Side-chain replacements in a nanobody against acyl carrier protein

The target is an acyl carrier protein from Methylococcaceae.

Target sequence: MDKNTVIAQLAAHLQHSAPEQTGELTPDTPLLDDWFAHSMEVIQMVLFLEQRFGIKLGDADISADNFETLDALSDFVLAKLAG

Starting nanobody, numbered sequentially along the chain: QVQLAETGGGLVQPGGARTLSCAASESITSFELLGWYRQAPGKPRELVAEIDDDGDEYYGDSLKGRFTISRDNAANTVNLQMNNLAPEDTALYYCNAERILGYVVESYWGQGTQVTVSS

Folding the sequences together gives this model.
Amino acid sequence: MDKNTVIAQLAAHLQHSAPEQTGELTPDTPLLDDWFAHSMEVIQMVLFLEQRFGIKLGDADISADNFETLDALSDFVLAKLAG
Amino acid sequence: QVQLAETGGGLVQPGGARTLSCAASESITSFELLGWYRQAPGKPRELVAEIDDDGDEYYGDSLKGRFTISRDNAANTVNLQMNNLAPEDTALYYCNAERILGYVVESYWGQGTQVTVSS
Repeated sequence: MDKNTVIAQLAAHLQHSAPEQTGELTPDTPLLDDWFAHSMEVIQMVLFLEQRFGIKLGDADISADNFETLDALSDFVLAKLAG
Repeated sequence: QVQLAETGGGLVQPGGARTLSCAASESITSFELLGWYRQAPGKPRELVAEIDDDGDEYYGDSLKGRFTISRDNAANTVNLQMNNLAPEDTALYYCNAERILGYVVESYWGQGTQVTVSS
């Protein structure tokens, strides 16, 4: 699975879970202030990542560095899939 | 600007089957993710099925293997085979396509096709 495919799957999930968001979504769009403004959105993304990609996230994985953009989150997913 | 056009909706008797088709104005091989969503009146939109560019298929939790997504590169369509339809499957069904082009995430939606299962 390549990075663009992961980004597309993450973007589809965000657009489905937050249909009221009208901001442009790019791999570099900051997510923490809008899409991940509340813990519910982060929890929903964690559940999606575990279900869709079959990976497990620990407390240290749920970090601003990993969740700040689709670019960062997709790199994190790919790293988990490789390890 | 990519256009998606859904066909195949209509009235179906309970237990019936139906195939929805989504035609794209550009090659469907250019998208990383193609999918179908549905929305019944008064309910949130929900995932029905997705297929990625590796051919991996993903289905919504409530659909229990009754639905099958496929793509036909020669016809340039993404299709949803629906079997054993029930009144609770009544909804507006939307085609969706996602593409990463340059450093932009492109998301396209069709206008939807209505599937109505008589009670």

All structures and binding changes here are computational predictions, and none has been confirmed by measurement.

The first mutant carries D52G in the binder's CDR2, which is predicted to hurt binding. The aspartate rests against target T5 and hydrogen bonds to target Q9. Glycine has no side chain to do either and may also loosen the loop, although the mutant yields no reliable bound structure in which to check this. The starting design remains the baseline, the best design so far and the one on which each new mutant is built.

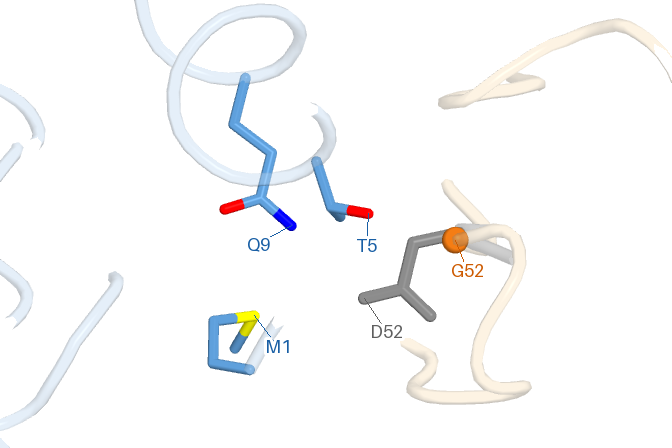
Binder D52G near target M1, T5 and Q9, with the old side chain in gray, the new residue in orange and the target's residues in blue. Throughout, dashed lines are the polar contacts of just the one model drawn; some don't hold up in repeat predictions, and the text doesn't count them.

Put simply, I100Q in CDR3 is expected to make the binder stick far less tightly. The isoleucine lies against N4, I7 and A8 on a target helix, and with glutamine the complex cannot be modelled with confidence. A polar amide probably gives up water on this partly nonpolar patch without finding adequate partners in return. Isoleucine stays.

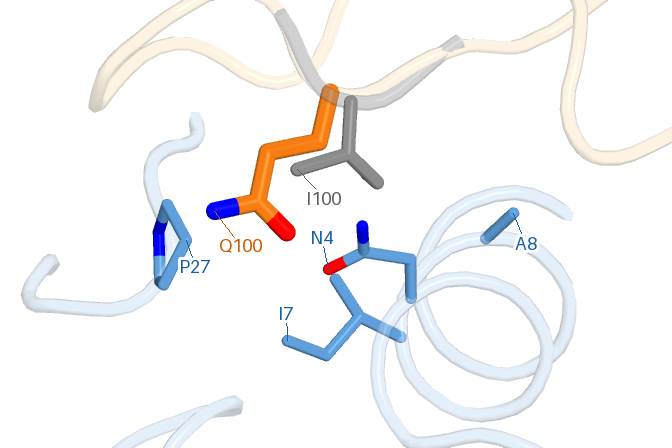
Binder I100Q beside target N4, I7, A8 and P27.

With Y58S in CDR2 and V104P in CDR3 together, modelled binding moves sharply downward from the baseline. Binder Y58 hydrogen bonds to target Q9 and leans on target Q9 and R52, whereas binder V104 only grazes target P27. No dependable pose emerges. Removing the ring could cost contact area and proline could distort the loop, but the two effects cannot be separated, and both replacements are dropped.

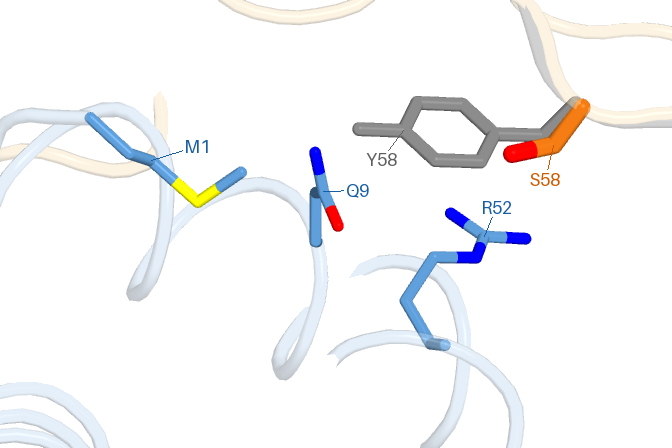
Binder Y58S, with the mutant overlaid on the earlier design's pose, near target M1, Q9 and R52.

Against the baseline, the E50G mutant loses heavily on predicted affinity. Binder E50, in CDR2, forms a salt bridge with target R52. Glycine cannot pair with that arginine, which is a likely reason for the loss, though the mutant's placement on the target is uncertain. Glutamate is retained.

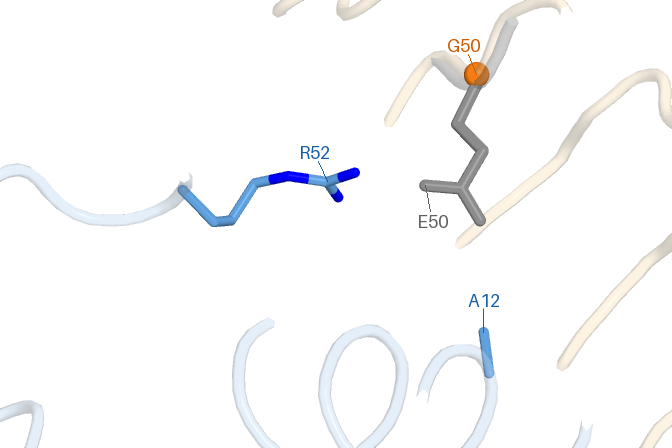
Binder E50G, with the mutant overlaid on the earlier design's pose, near target A12 and R52.

Binding is next evaluated for V105I in CDR3, which helps in the prediction. Valine sits against the target loop residues L25, T26 and P27. Isoleucine keeps those contacts and also reaches I7 and A11 on the target helix, so its extra carbon appears to fill a nonpolar space between loop and helix. This mutant becomes the baseline.

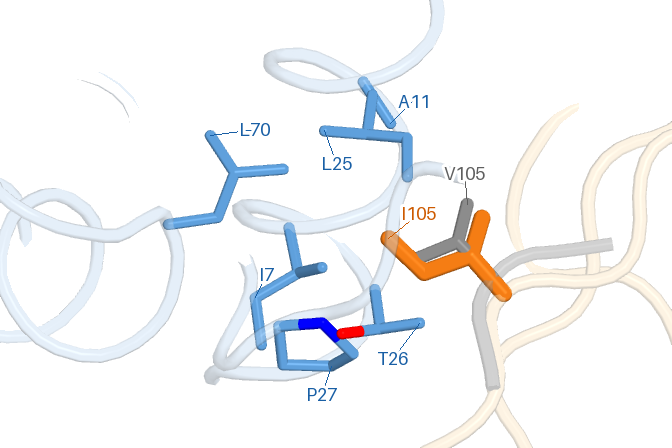
Binder V105I among target I7, A11, L25, T26, P27 and L70.

In simple terms, E32N in CDR1 leaves the binder predicted to stick about as tightly as before. Glutamate touches target N4, T5 and A8, while the shorter asparagine reaches only N4. Elsewhere, binder D53 no longer sits close to the like-charged target D2, so reduced repulsion may offset the lost packing. The replacement is not carried forward.

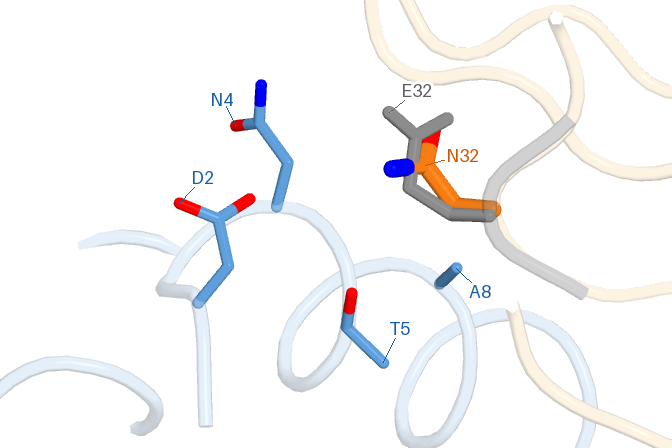
Binder E32N beside target D2, N4, T5 and A8.

After D52E in CDR2 and S107T in CDR3, computed binding falls far below the baseline. Binder D52 has its contacts with target T5 and Q9, while binder S107, which hydrogen bonds to target Q15 in the starting design, only brushes it in the current baseline. The mutant gives no trustworthy arrangement on the target, so this pair alone cannot show whether the longer acid or the branched threonine is responsible. Neither is kept.

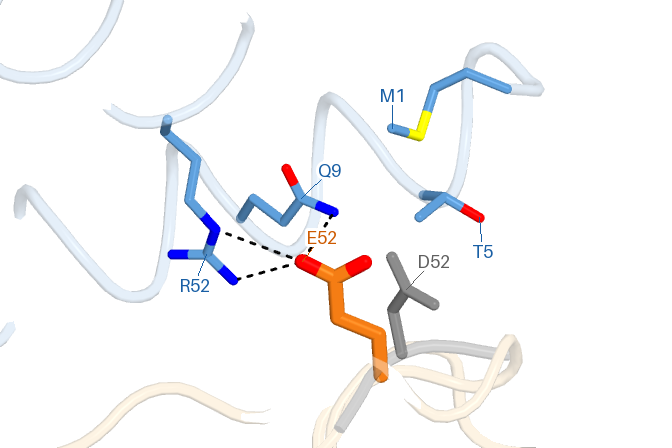
Binder D52E near target M1, T5, Q9 and R52.

Compared with the baseline, the I100V mutant wins on predicted affinity. Valine meets the same target residues as isoleucine, namely N4, I7 and A8, so the contacts do not explain the gain. One possibility is that a slightly smaller nonpolar side chain settles more comfortably against the helix. The baseline now carries I100V and V105I.

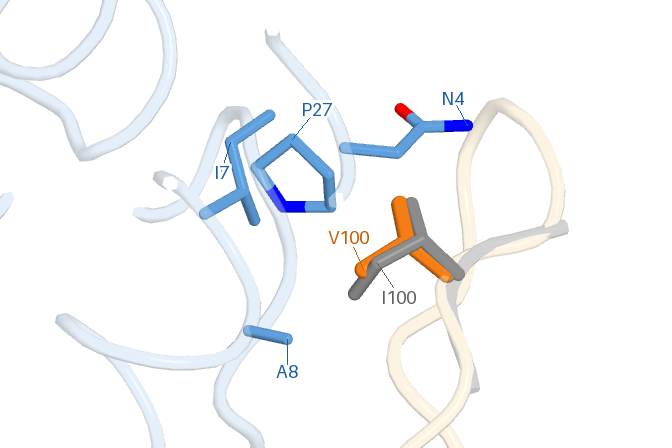
Binder I100V beside target N4, I7, A8 and P27.

Evaluated on its own, D52E is predicted to hurt binding severely. Glutamate still touches target T5 and hydrogen bonds to target Q9, but binder D53 loses both its hydrogen bond and its packing with T5, and binder Y58 no longer rests on Q9. Hydrogen bonds appear from binder S107 to target Q15 and, through backbone, between binder R45 and target H16, without rescuing the result. The longer acid seems to keep its own contacts at its neighbors' expense, so even a conservative replacement deserves a look at its surroundings. The baseline is unchanged.

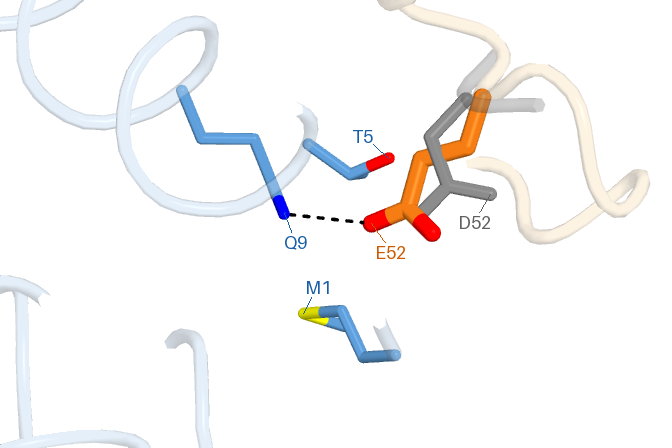
Binder D52E beside target M1, T5 and Q9.

Put plainly, L33M in CDR1 makes the modelled binder hold on much more weakly. Leucine covers target A8 and Q9, whereas methionine keeps only Q9. Binder D53 also stops packing against target T5, although binder S107 gains a hydrogen bond to target Q15. Both side chains are nonpolar, which suggests that leucine's branched shape is what suits this stretch of helix. Leucine stays.

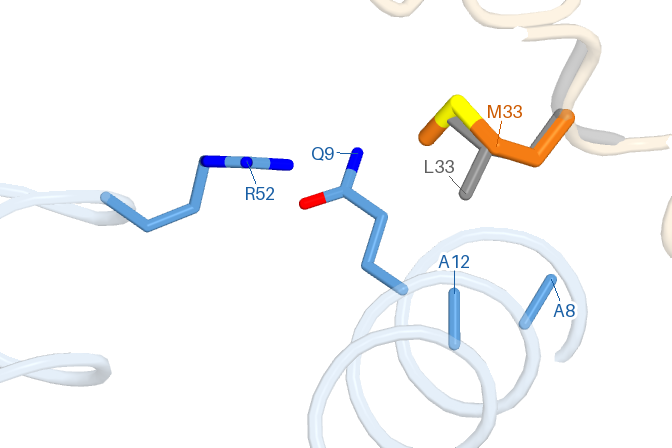
Binder L33M near target A8, Q9, A12 and R52.

Per the model, binding after Y58M drops steeply relative to the baseline. Methionine remains against target R52 and reaches target F48, but gives up tyrosine's hydrogen bond and packing with target Q9. A flexible chain is probably a poor substitute for the broad ring and its hydroxyl, a reading consistent with the earlier mutant containing Y58S. Tyrosine is retained.

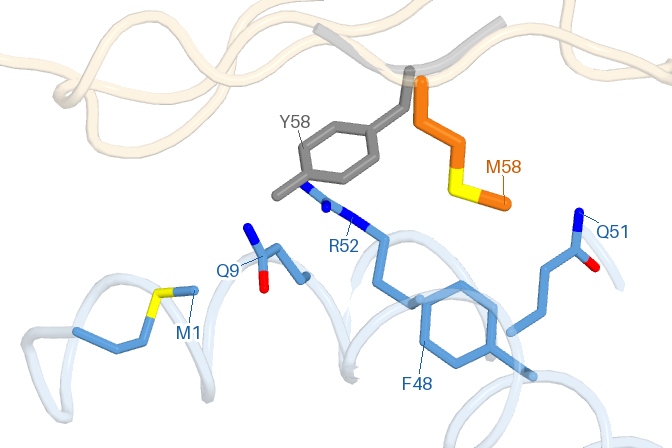
Binder Y58M among target M1, Q9, F48, Q51 and R52.

Set against the baseline, the V100A mutant loses on computed affinity. Alanine still touches target N4 and I7 and adds a backbone hydrogen bond with N4, but it no longer reaches target A8. Taken with the glutamine and isoleucine results, this suggests a site that prefers a nonpolar side chain of intermediate size. Valine stays in the baseline.

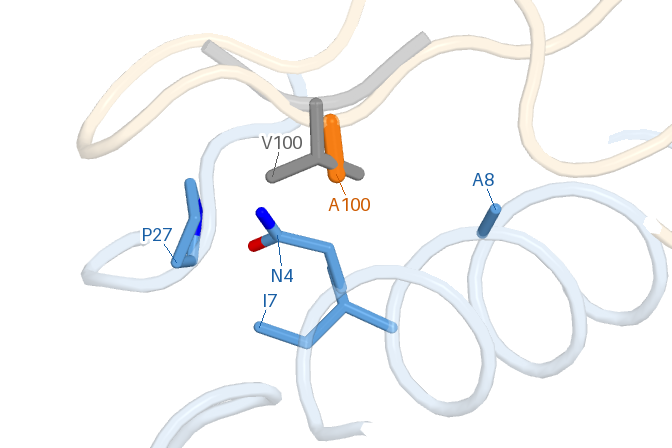
Binder V100A beside target N4, I7, A8 and P27.

When I105L is evaluated, predicted binding suffers greatly. Isoleucine spans target I7, A11 and the loop from L25 to P27, whereas leucine lies on target A8, Q9 and A12, with the binder docked differently. Valine and isoleucine both branch at the carbon next to the backbone, and leucine branches one carbon farther out, which may fit the original site poorly. The changed pose makes that explanation tentative. The replacement is discarded.

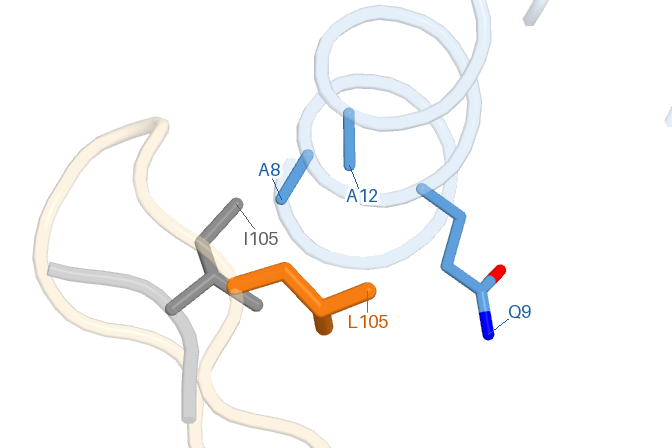
Binder I105L, with the old binder overlaid on the new pose, near target A8, Q9 and A12.

In short, E50Q and D52L together in CDR2 are expected to leave the binder sticking much as before. Binder Q50 trades the salt bridge with target R52 for a hydrogen bond. Binder L52 lies against target T5 and Q9 without aspartate's hydrogen bond, and binder Y58 loses its packing on Q9. Neither negative charge seems indispensable in this combination, although a gain from one replacement could hide a loss from the other. The pair is not adopted.

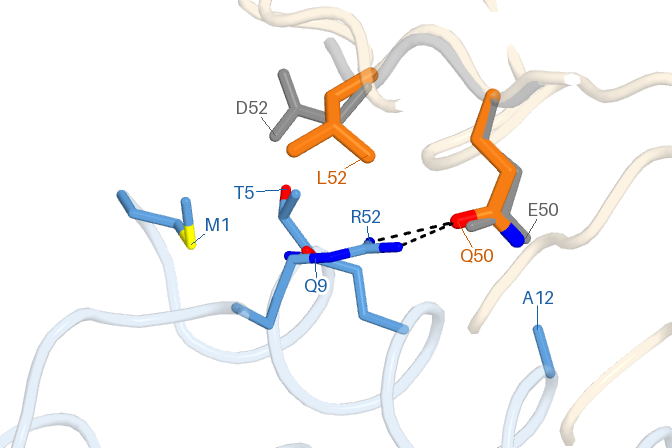
Binder E50Q and D52L near target M1, T5, Q9, A12 and R52.

Following S107Q in CDR3, modelled binding moves neither clearly up nor down. Serine makes only glancing contact with target Q15, and the longer glutamine forms a hydrogen bond to it. That bond may merely repay the cost of displacing water and ordering a flexible side chain. The baseline keeps serine.

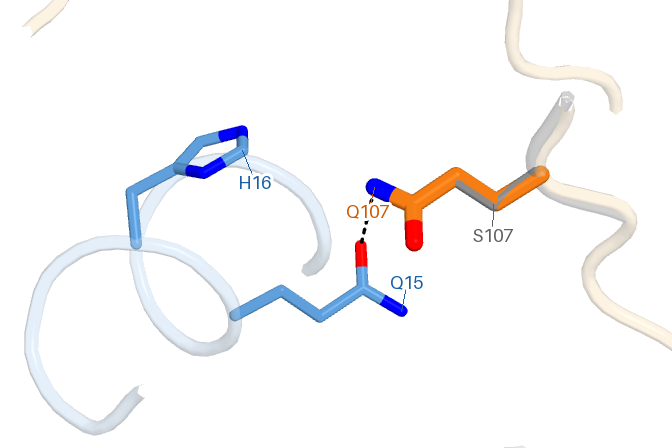
Binder S107Q beside target Q15 and H16.

Against the baseline, the mutant combining D52S in CDR2 with Y103N in CDR3 comes out ahead on predicted affinity. Binder Y103 only skims target T26, P27 and D28, whereas asparagine settles against D28 and hydrogen bonds to its backbone. Binder S52 gives up the hydrogen bond to target Q9 and scarcely reaches target T5. Binder Y58 loses its packing on Q9, and binder D53 is no longer close to the like-charged target D2. The gain could come from the new loop contact, from reduced repulsion or from both, and neither replacement is tested alone. Both enter the baseline.

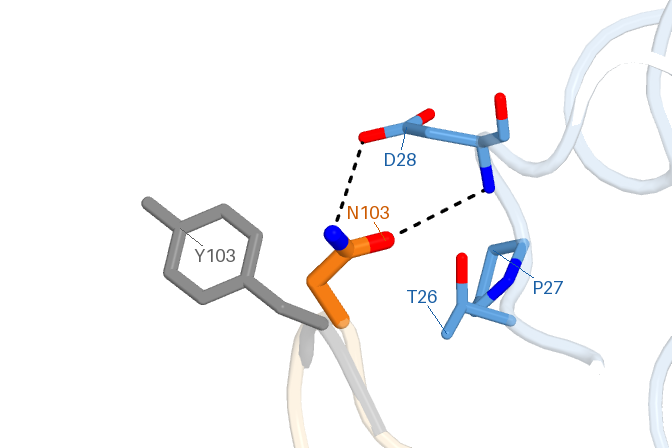
Binder Y103N beside target T26, P27 and D28.

Binding is evaluated for V104R in CDR3, which neither helps nor hurts appreciably in the prediction. Valine and arginine each make only marginal contact with target P27. Tolerance of such a change in size and charge suggests that this side chain contributes little to the interface. Valine is kept.

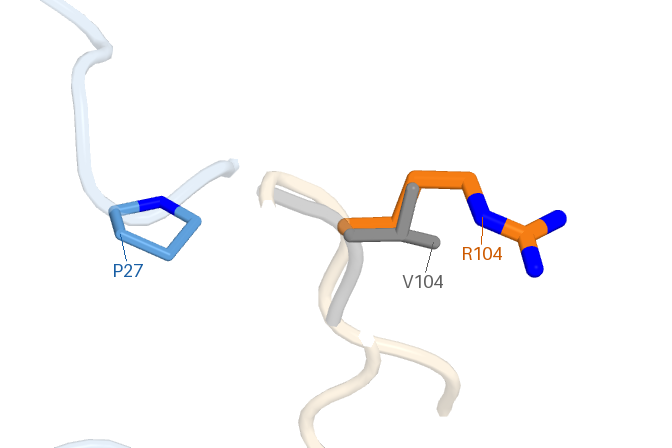
Binder V104R near target P27.

The best design overall carries D52S, I100V, Y103N and V105I. It is predicted to bind far better than the starting nanobody, and its interface is modelled with confidence.

Final sequence: QVQLAETGGGLVQPGGARTLSCAASESITSFELLGWYRQAPGKPRELVAEISDDGDEYYGDSLKGRFTISRDNAANTVNLQMNNLAPEDTALYYCNAERVLGNVIESYWGQGTQVTVSS

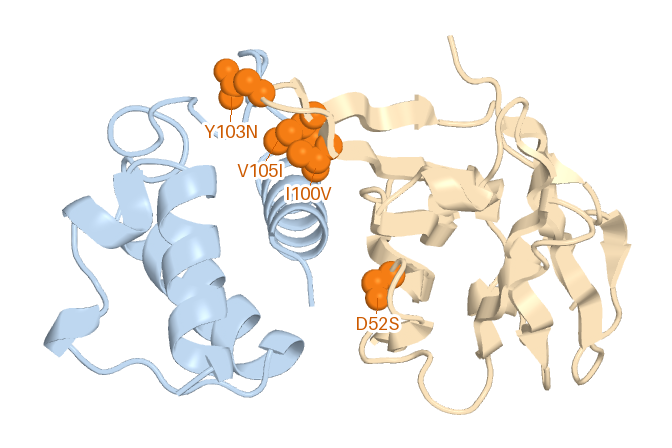
The whole final complex, with the target in pale blue, the binder in pale orange and the side chains that differ from the start as orange spheres.

For this target, the predictions favor closely fitted nonpolar side chains along the helix bearing target I7, A8 and A11 and against the neighboring loop. Binder position 105 does best with isoleucine, which bridges helix and loop, position 100 with valine, and position 33 with leucine. Around these, the predictions favor tyrosine at binder position 58 against target R52, and a polar partner for that arginine at position 50, where glutamate serves and glutamine is tolerated alongside D52L. Serine at binder position 52 and asparagine at 103, which reaches the backbone of target D28, are favored as a pair. Binder D53 on target T5, binder Y37 on target H16 and binder E98 on target A12 also belong to the modelled interface, but their preferences are untested.

The predictions argue against glycine at binder position 50 or 52, glutamate at 52, methionine at 33 or 58, glutamine or alanine at 100, and leucine at 105. They are largely indifferent to E32N, V104R and S107Q. Overall, they favor matching the size and branching of each side chain to its site, and an added hydrogen bond does not by itself raise predicted affinity.